The target was a PepSY domain-containing protein from Pseudomonadota, possibly just one domain of it: MRKITAFLTASLLTASVAWADQPGADWISKDQAEAALKAAGYTEITKIEADDGHWEGEGTKQDGMKYEFHVDPHSGKITKDEMDH

The starting binder was a nanobody, numbered sequentially rather than by an antibody scheme: QVQLVESGGGSVQAGGSLRLSCAASGSFAFINPAGWYRQAPGKQRELVAAIKNNGSTDYADFVKGRFTISRDNAKNTVYLQMNSLKPEDTAVYYCKAKVFDLSRGYGLYDYWGQGTQVTVSS

Predicted starting complex, target first:
């Protein structure tokens, strides 16, 4: 009689806690950051997330070109607005 | 050109309710954060309630449990529901908010409303 060792792999599905920054309590919201970007000429926002102390991401303007942005979470000012290559 | 406009003030008997509203006018994108202040005759202007974007609220001790601050982001409007009003609540109520002003370099600036009178009779 051979010993059969069954490995029960308990899959520890650690809920992947994304280590993305959480917006501060006094930040403008994501929707407000998008409103600021749209007011500044963005026609579509493809990515926006809280990171490194600001709202950051990418989108397109009316010229159809992609841009990378940072939005200051306290003033709502766009602090990076650079065309992607 | 951006202005904050309060409405909903008036006269009410003690124990009554009023709902104040604050909205922006002019060339703006949104309002945030917001608060209500009041000034009774001969007193300094004092905080009543504030609301942050994450939904957290702060209330002065004298109004906790009777007043509720809220906002409607779709309408860019901030509210103060005032219940169980007392004669001591008689004051001019002011809205203060940051408004994303499209005419001033696309940023948030502080604005005060002109005030709305609340009078509570005993």

The site comprised the target's loop around A25 to W27, the adjoining I28, a helix bearing Q32, A35, A36, A39 and A40, and another loop at S75 to K77. The binder's CDR1 met I28 and the helix, CDR2 lay along the first loop, and CDR3 spanned the helix and the second loop. All structures and outcomes were computed, not measured.

Each trial was compared with the incumbent, the best design so far, whose mutations were carried forward.

Trial 1 changed K to W at position 52 and L to F at position 108. The binder's K52 had packed on the target's A25, while L108 lay against the target's S75 and shared a backbone hydrogen bond with it. As a result of the pair, much predicted affinity was lost. No reliable pose emerged, so neither aromatic ring could be singled out.

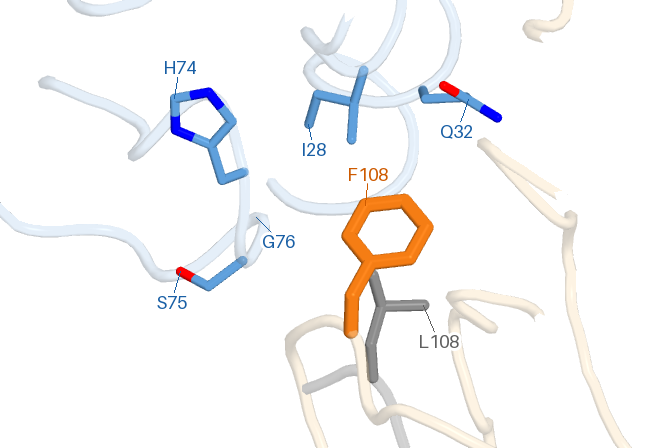
L to F at position 108 near the target's H74, S75 and G76, with the old side chain gray, the new one orange and target residues blue. Here and below, any dashes link polar atoms that lie close in one sampled model; the discussion ignores those that don't recur across predictions.

Trial 2 changed F to M at position 30 and Y to I at position 109. The binder's F30 had rested on the target's I28, Q32 and A35, and Y109 had grazed K77. The predicted effect on binding was severely detrimental. The variant could not be placed confidently, and the loss of either ring might have been responsible.

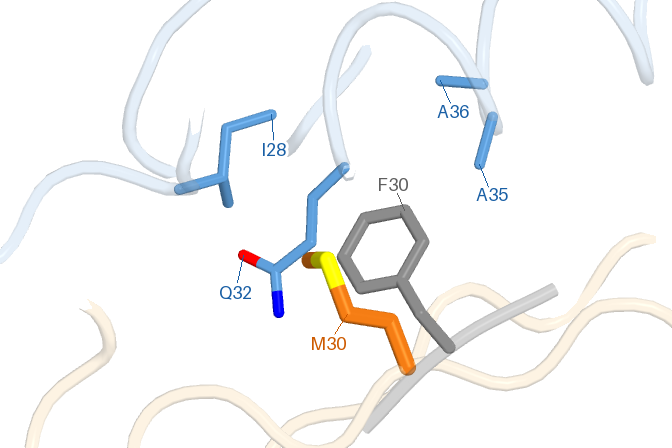
F to M at position 30, laid onto the earlier pose, with the target's I28, Q32, A35 and A36.

Trial 3 changed K to R at position 52, which packed on the target's A25, and Y to G at position 106, which packed on A39 and A40. The variant was expected to bind more strongly and became the incumbent. The binder's R52 only brushed the target's D26, G106 only brushed K77, and I31 and N53 lost their hydrogen bonds to Q32. These contacts did not explain the gain, and neither mutation could be credited alone.

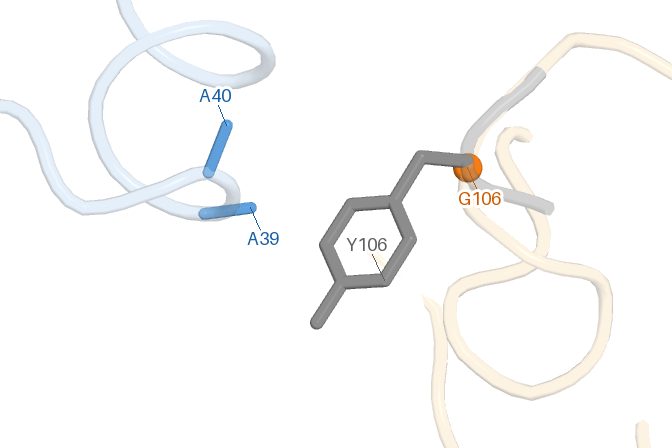
Y to G at position 106, with the target's A39 and A40.

Trial 4 changed N to K at position 54, in light contact with the target's A25, and G to D at position 107, just touching S75 and K77. The effect was computed to be very unfavorable for binding. With no dependable pose, it was unclear which new charged side chain mattered more.

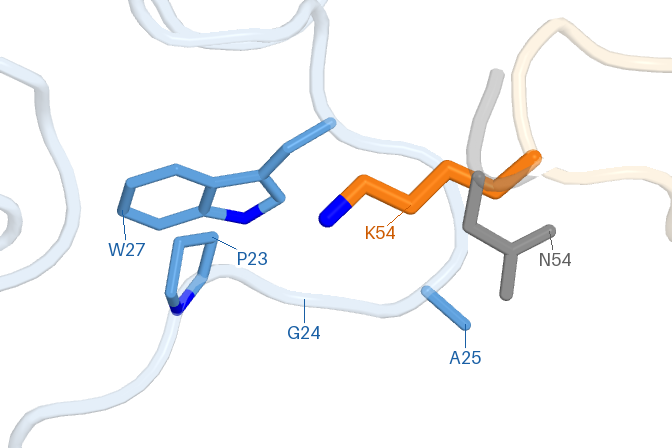
N to K at position 54, with the target's P23, G24, A25 and W27.

Trial 5 changed only L to F at position 108, where leucine packed and hydrogen-bonded against the target's S75. Predicted affinity fell sharply, and the pose became uncertain. Phenylalanine offers the same backbone groups, so its broad ring probably prevented the close approach that the bond required. This mutation might have sufficed to explain trial 1.

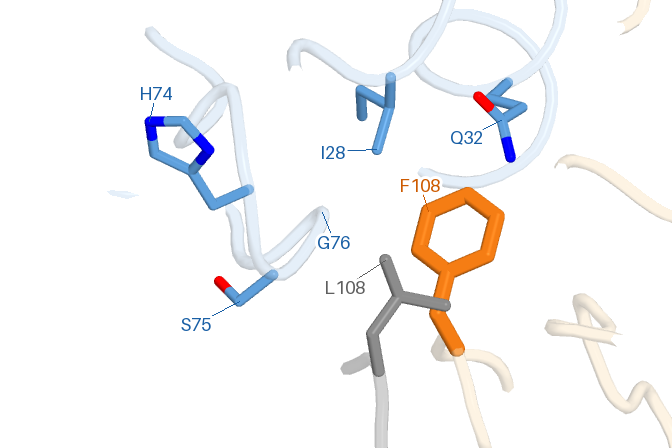
L to F at position 108, with the target's I28, Q32 and H74 to G76.

Trial 6 changed F to L at position 30, the ring covering the target's I28, Q32 and A35. The modelled effect on binding was strongly detrimental, and no credible pose was found. Leucine is also hydrophobic, which suggested that this patch needed the size or flat face of a ring.

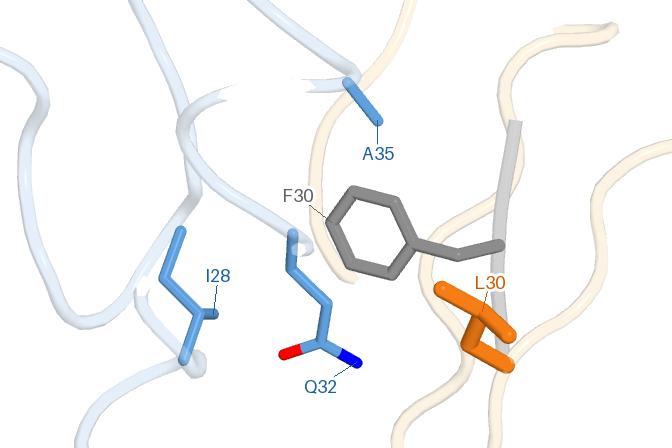
F to L at position 30, with the target's I28, Q32 and A35.

Trial 7 again changed F to L at position 30, along with N to S at position 53. The binder's N53 had hydrogen-bonded to the backbone of the target's D26 and W27 and packed on both and on I28. The variant was predicted to bind far more weakly than the incumbent. It had no trustworthy pose, but the leucine had done as much alone, so little was learned about serine.

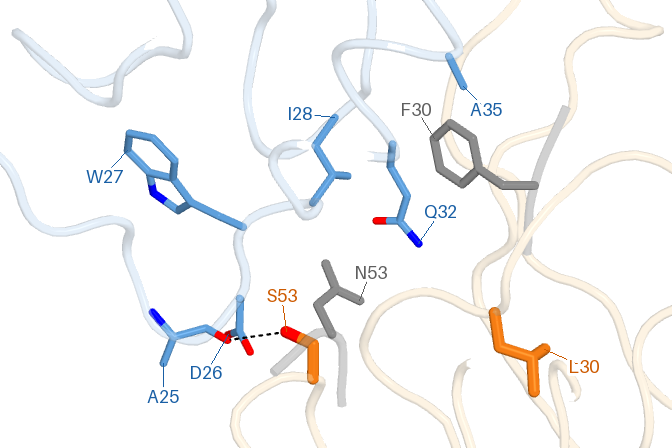
N to S at position 53 and F to L at position 30, with the target's A25 to I28, Q32 and A35.

Trial 8 changed I to M at position 31, which scarcely reached the target's Q32. The computed effect was highly unfavorable for binding, and the binder found no clear placement. So light a contact could not account for this. Perhaps the branched isoleucine helped hold CDR1 in shape.

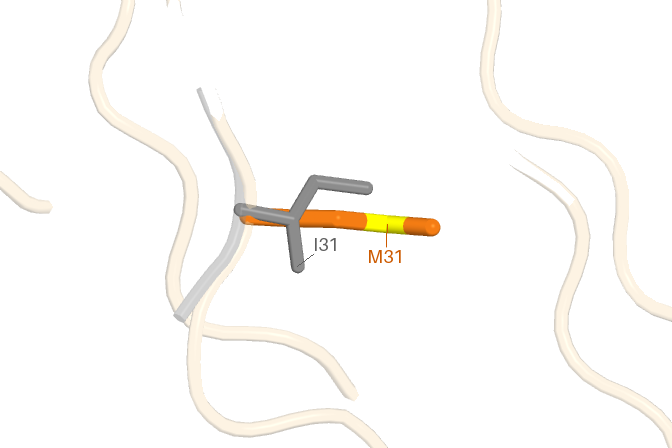
I to M at position 31, with no target residue near enough to draw.

Trial 9 changed N to F at position 54, which skimmed the target's A25, and G to D at position 107, which skimmed S75 and K77. As a result, a great deal of predicted affinity was lost. The binder's F54 packed on the target's P23, A25 and W27, A29 reached A35, and N53 regained its bond to Q32 but stopped packing on W27. D107 hardly touched S75, and L108 lost its backbone bond there. That disturbance of CDR3 plausibly outweighed the added packing, though neither mutation was isolated.

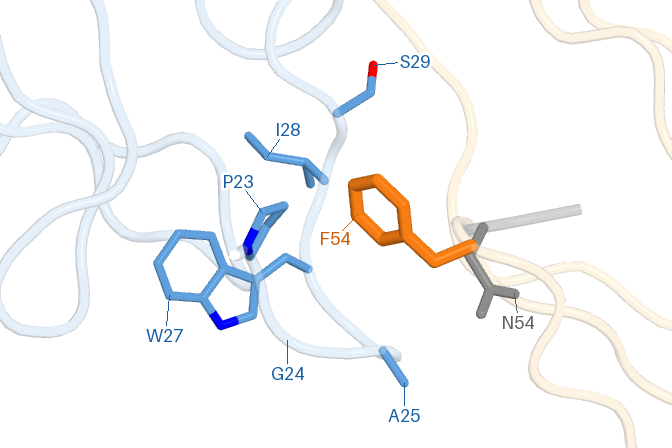
N to F at position 54, with the target's P23 to A25 and W27 to S29.

Trial 10 changed G to L at position 107, at the edge of the target's S75 and K77. The predicted effect on binding was detrimental, although the leucine packed on K77. Since both aspartate variants had also fared poorly, the loop may have needed glycine's small size or backbone freedom.

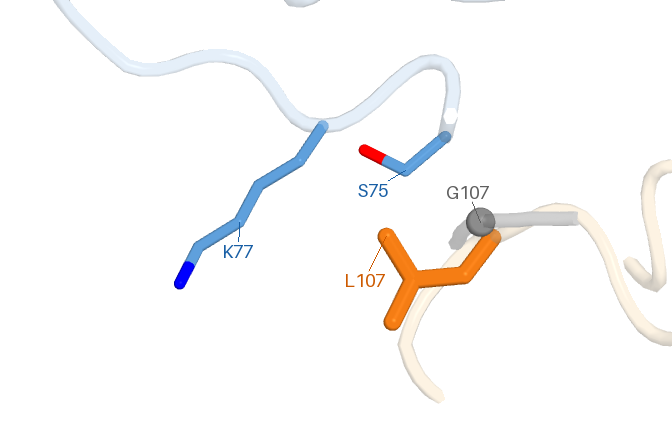
G to L at position 107, with the target's S75 and K77.

Trial 11 changed only N to K at position 54, beside the target's A25. The variant was expected to bind more weakly than the incumbent. Lysine packed on A25 but gained no charged partner, so a short, neutral side chain seemed a better fit. The milder loss hinted that the aspartate had added to the damage in trial 4.

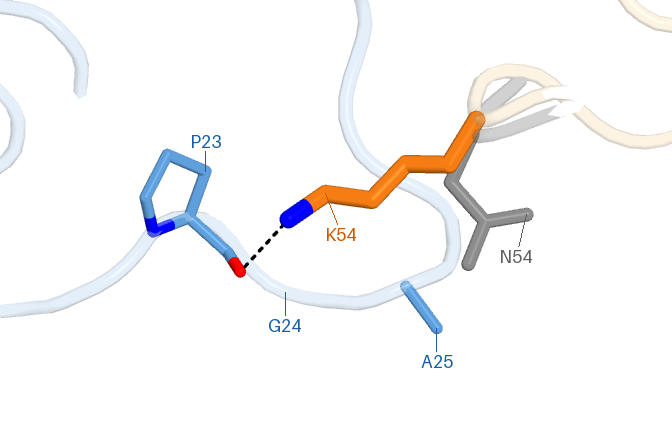
N to K at position 54, with the old binder laid onto the new pose and the target's P23, G24 and A25.

Trial 12 changed A to L at position 29, which had no steady contact, and N to S at position 53, which lay along the target's D26 to I28 and bonded to their backbone at D26 and W27. The predicted effect was favorable for binding, and both mutations entered the incumbent. The binder's L29 packed on the target's A35, S53 kept the packing and bond at D26, and N54 gained a backbone-to-backbone bond with A25. Better coverage of the helix and a closer fit of the loops could each have contributed.

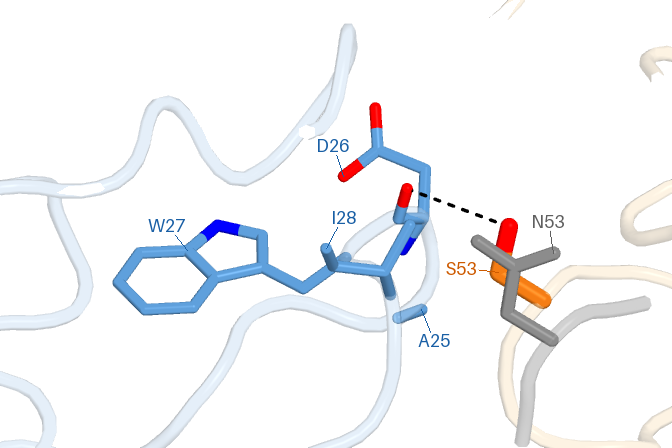
N to S at position 53, with the target's A25, D26, W27 and I28.

Trial 13 changed F to L at position 30 in this new setting, where the ring lay on the target's I28 and Q32. Much of the predicted affinity was lost, and the pose was again unresolved. The neighboring L29 apparently could not make up for the missing ring.

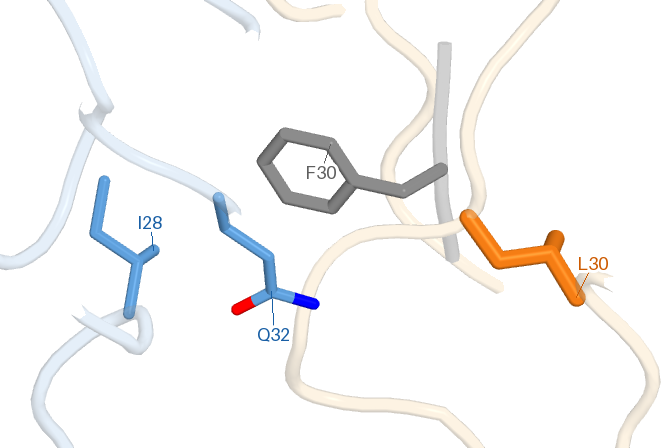
F to L at position 30, with the target's I28 and Q32.

Trial 14 changed N to T at position 32, which hydrogen-bonded to the target's Q32. The modelled effect on binding was about neutral, and the incumbent stayed. Threonine made only faint contact with the target's I28 and Q32, suggesting that the bond was dispensable.

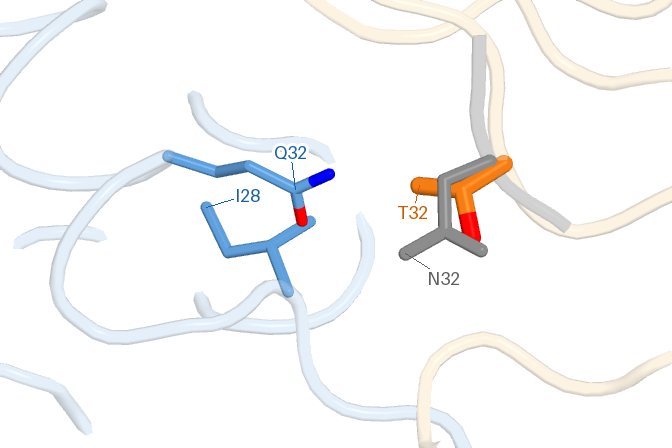
N to T at position 32, with the target's I28 and Q32.

Trial 15 changed S to G at position 53, which packed on the target's D26 and bonded to its backbone. The variant was predicted to bind more strongly and became the incumbent. G53 formed a backbone-to-backbone bond with the target's A25. Removing the side chain probably let the two main chains settle together.

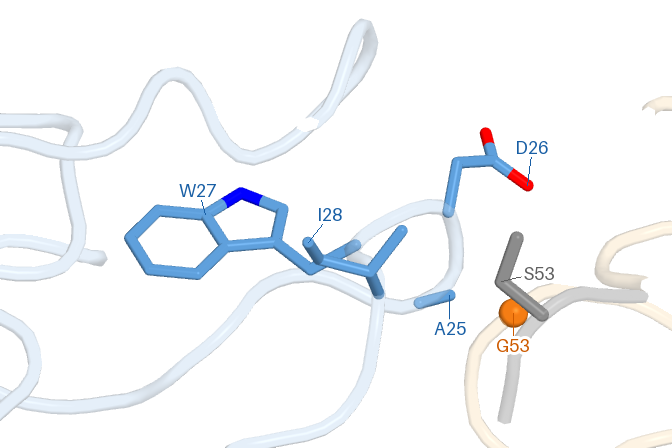
S to G at position 53, with the target's A25 to I28.

Trial 16 changed L to G at position 29, which rested on the target's A35. The computed effect was unfavorable for binding. Glycine made no lasting contact, although the binder's F30 now packed on A35 and R52 on A25. Leucine's hydrophobic cover of the helix was likely worth more, and glycine may also have loosened CDR1.

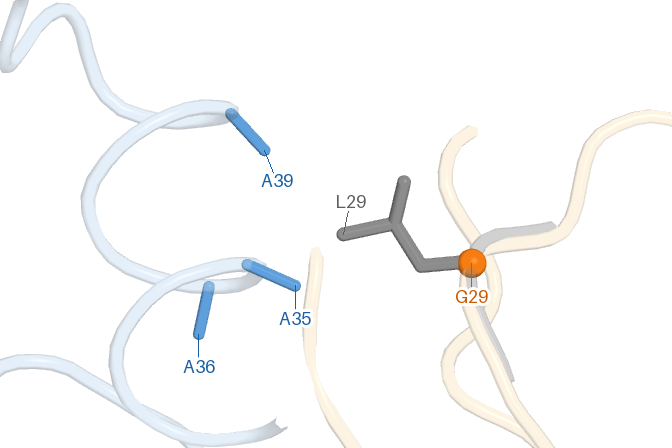
L to G at position 29, with the target's A35, A36 and A39.

Trial 17 changed G to N at position 53 and N to D at position 54. Both old residues had shared backbone bonds with the target's A25, and N54 also packed on it. As a result of the pair, predicted affinity was lost. The binder's N53 kept its bond and added others to the target's W27 backbone and Q32. D54 kept the packing but lost its bond, and the binder's N32 no longer bonded to or packed on Q32. The lost backbone pairing, or a negative charge near the target's D26, may have offset the new bonds.

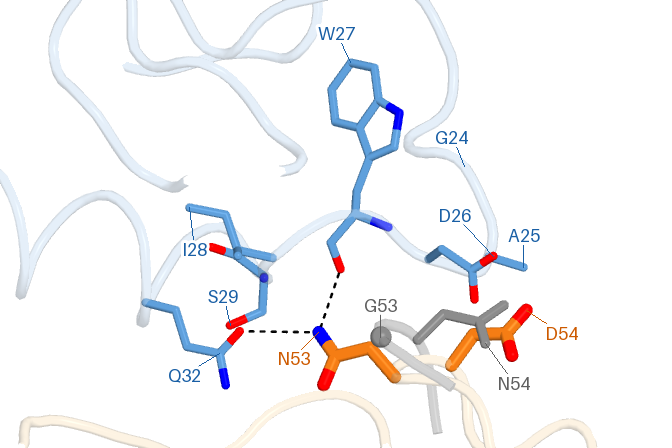
G to N at position 53 and N to D at position 54, with the target's G24 to S29 and Q32.

The best design came from trial 15 and carried L29, R52, G53 and G106: QVQLVESGGGSVQAGGSLRLSCAASGSFLFINPAGWYRQAPGKQRELVAAIRGNGSTDYADFVKGRFTISRDNAKNTVYLQMNSLKPEDTAVYYCKAKVFDLSRGGGLYDYWGQGTQVTVSS

It was predicted to bind far better than the start, with moderate confidence in its interface.

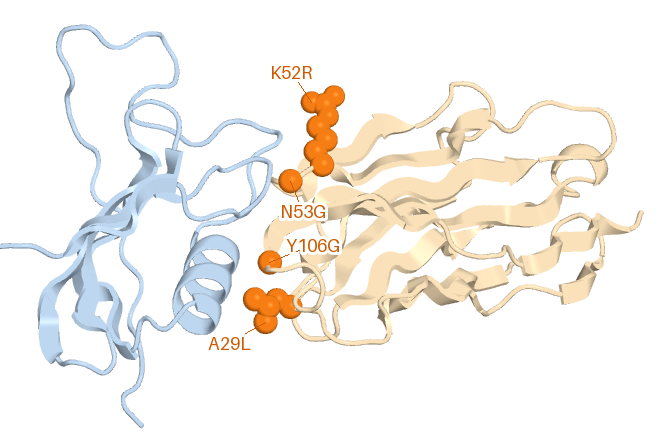
The final complex, with the target pale blue, the binder pale orange and side chains differing from the start as orange spheres.

The predictions favored hydrophobic cover on the target's helix: the binder's L29 on A35, and F30 on I28 and Q32. Along the target's A25 they favored backbone pairing through glycine at 53 and a short, neutral asparagine at 54. In CDR3 they favored glycine at 107 and leucine at 108, whose backbone bonded to the target's S75. The binder's F100 packed on the target's A36 and G76 and Y109 hydrogen-bonded to K77, but neither was tested alone. R52 and G106 were supported only as a pair, and position 32 accepted asparagine or threonine.

The predictions argued against trading away the ring at 30, and against glycine at 29, methionine at 31, lysine at 54, leucine or probably aspartate at 107, and phenylalanine at 108. Close fit against the target's backbone appeared to matter more than added contacts.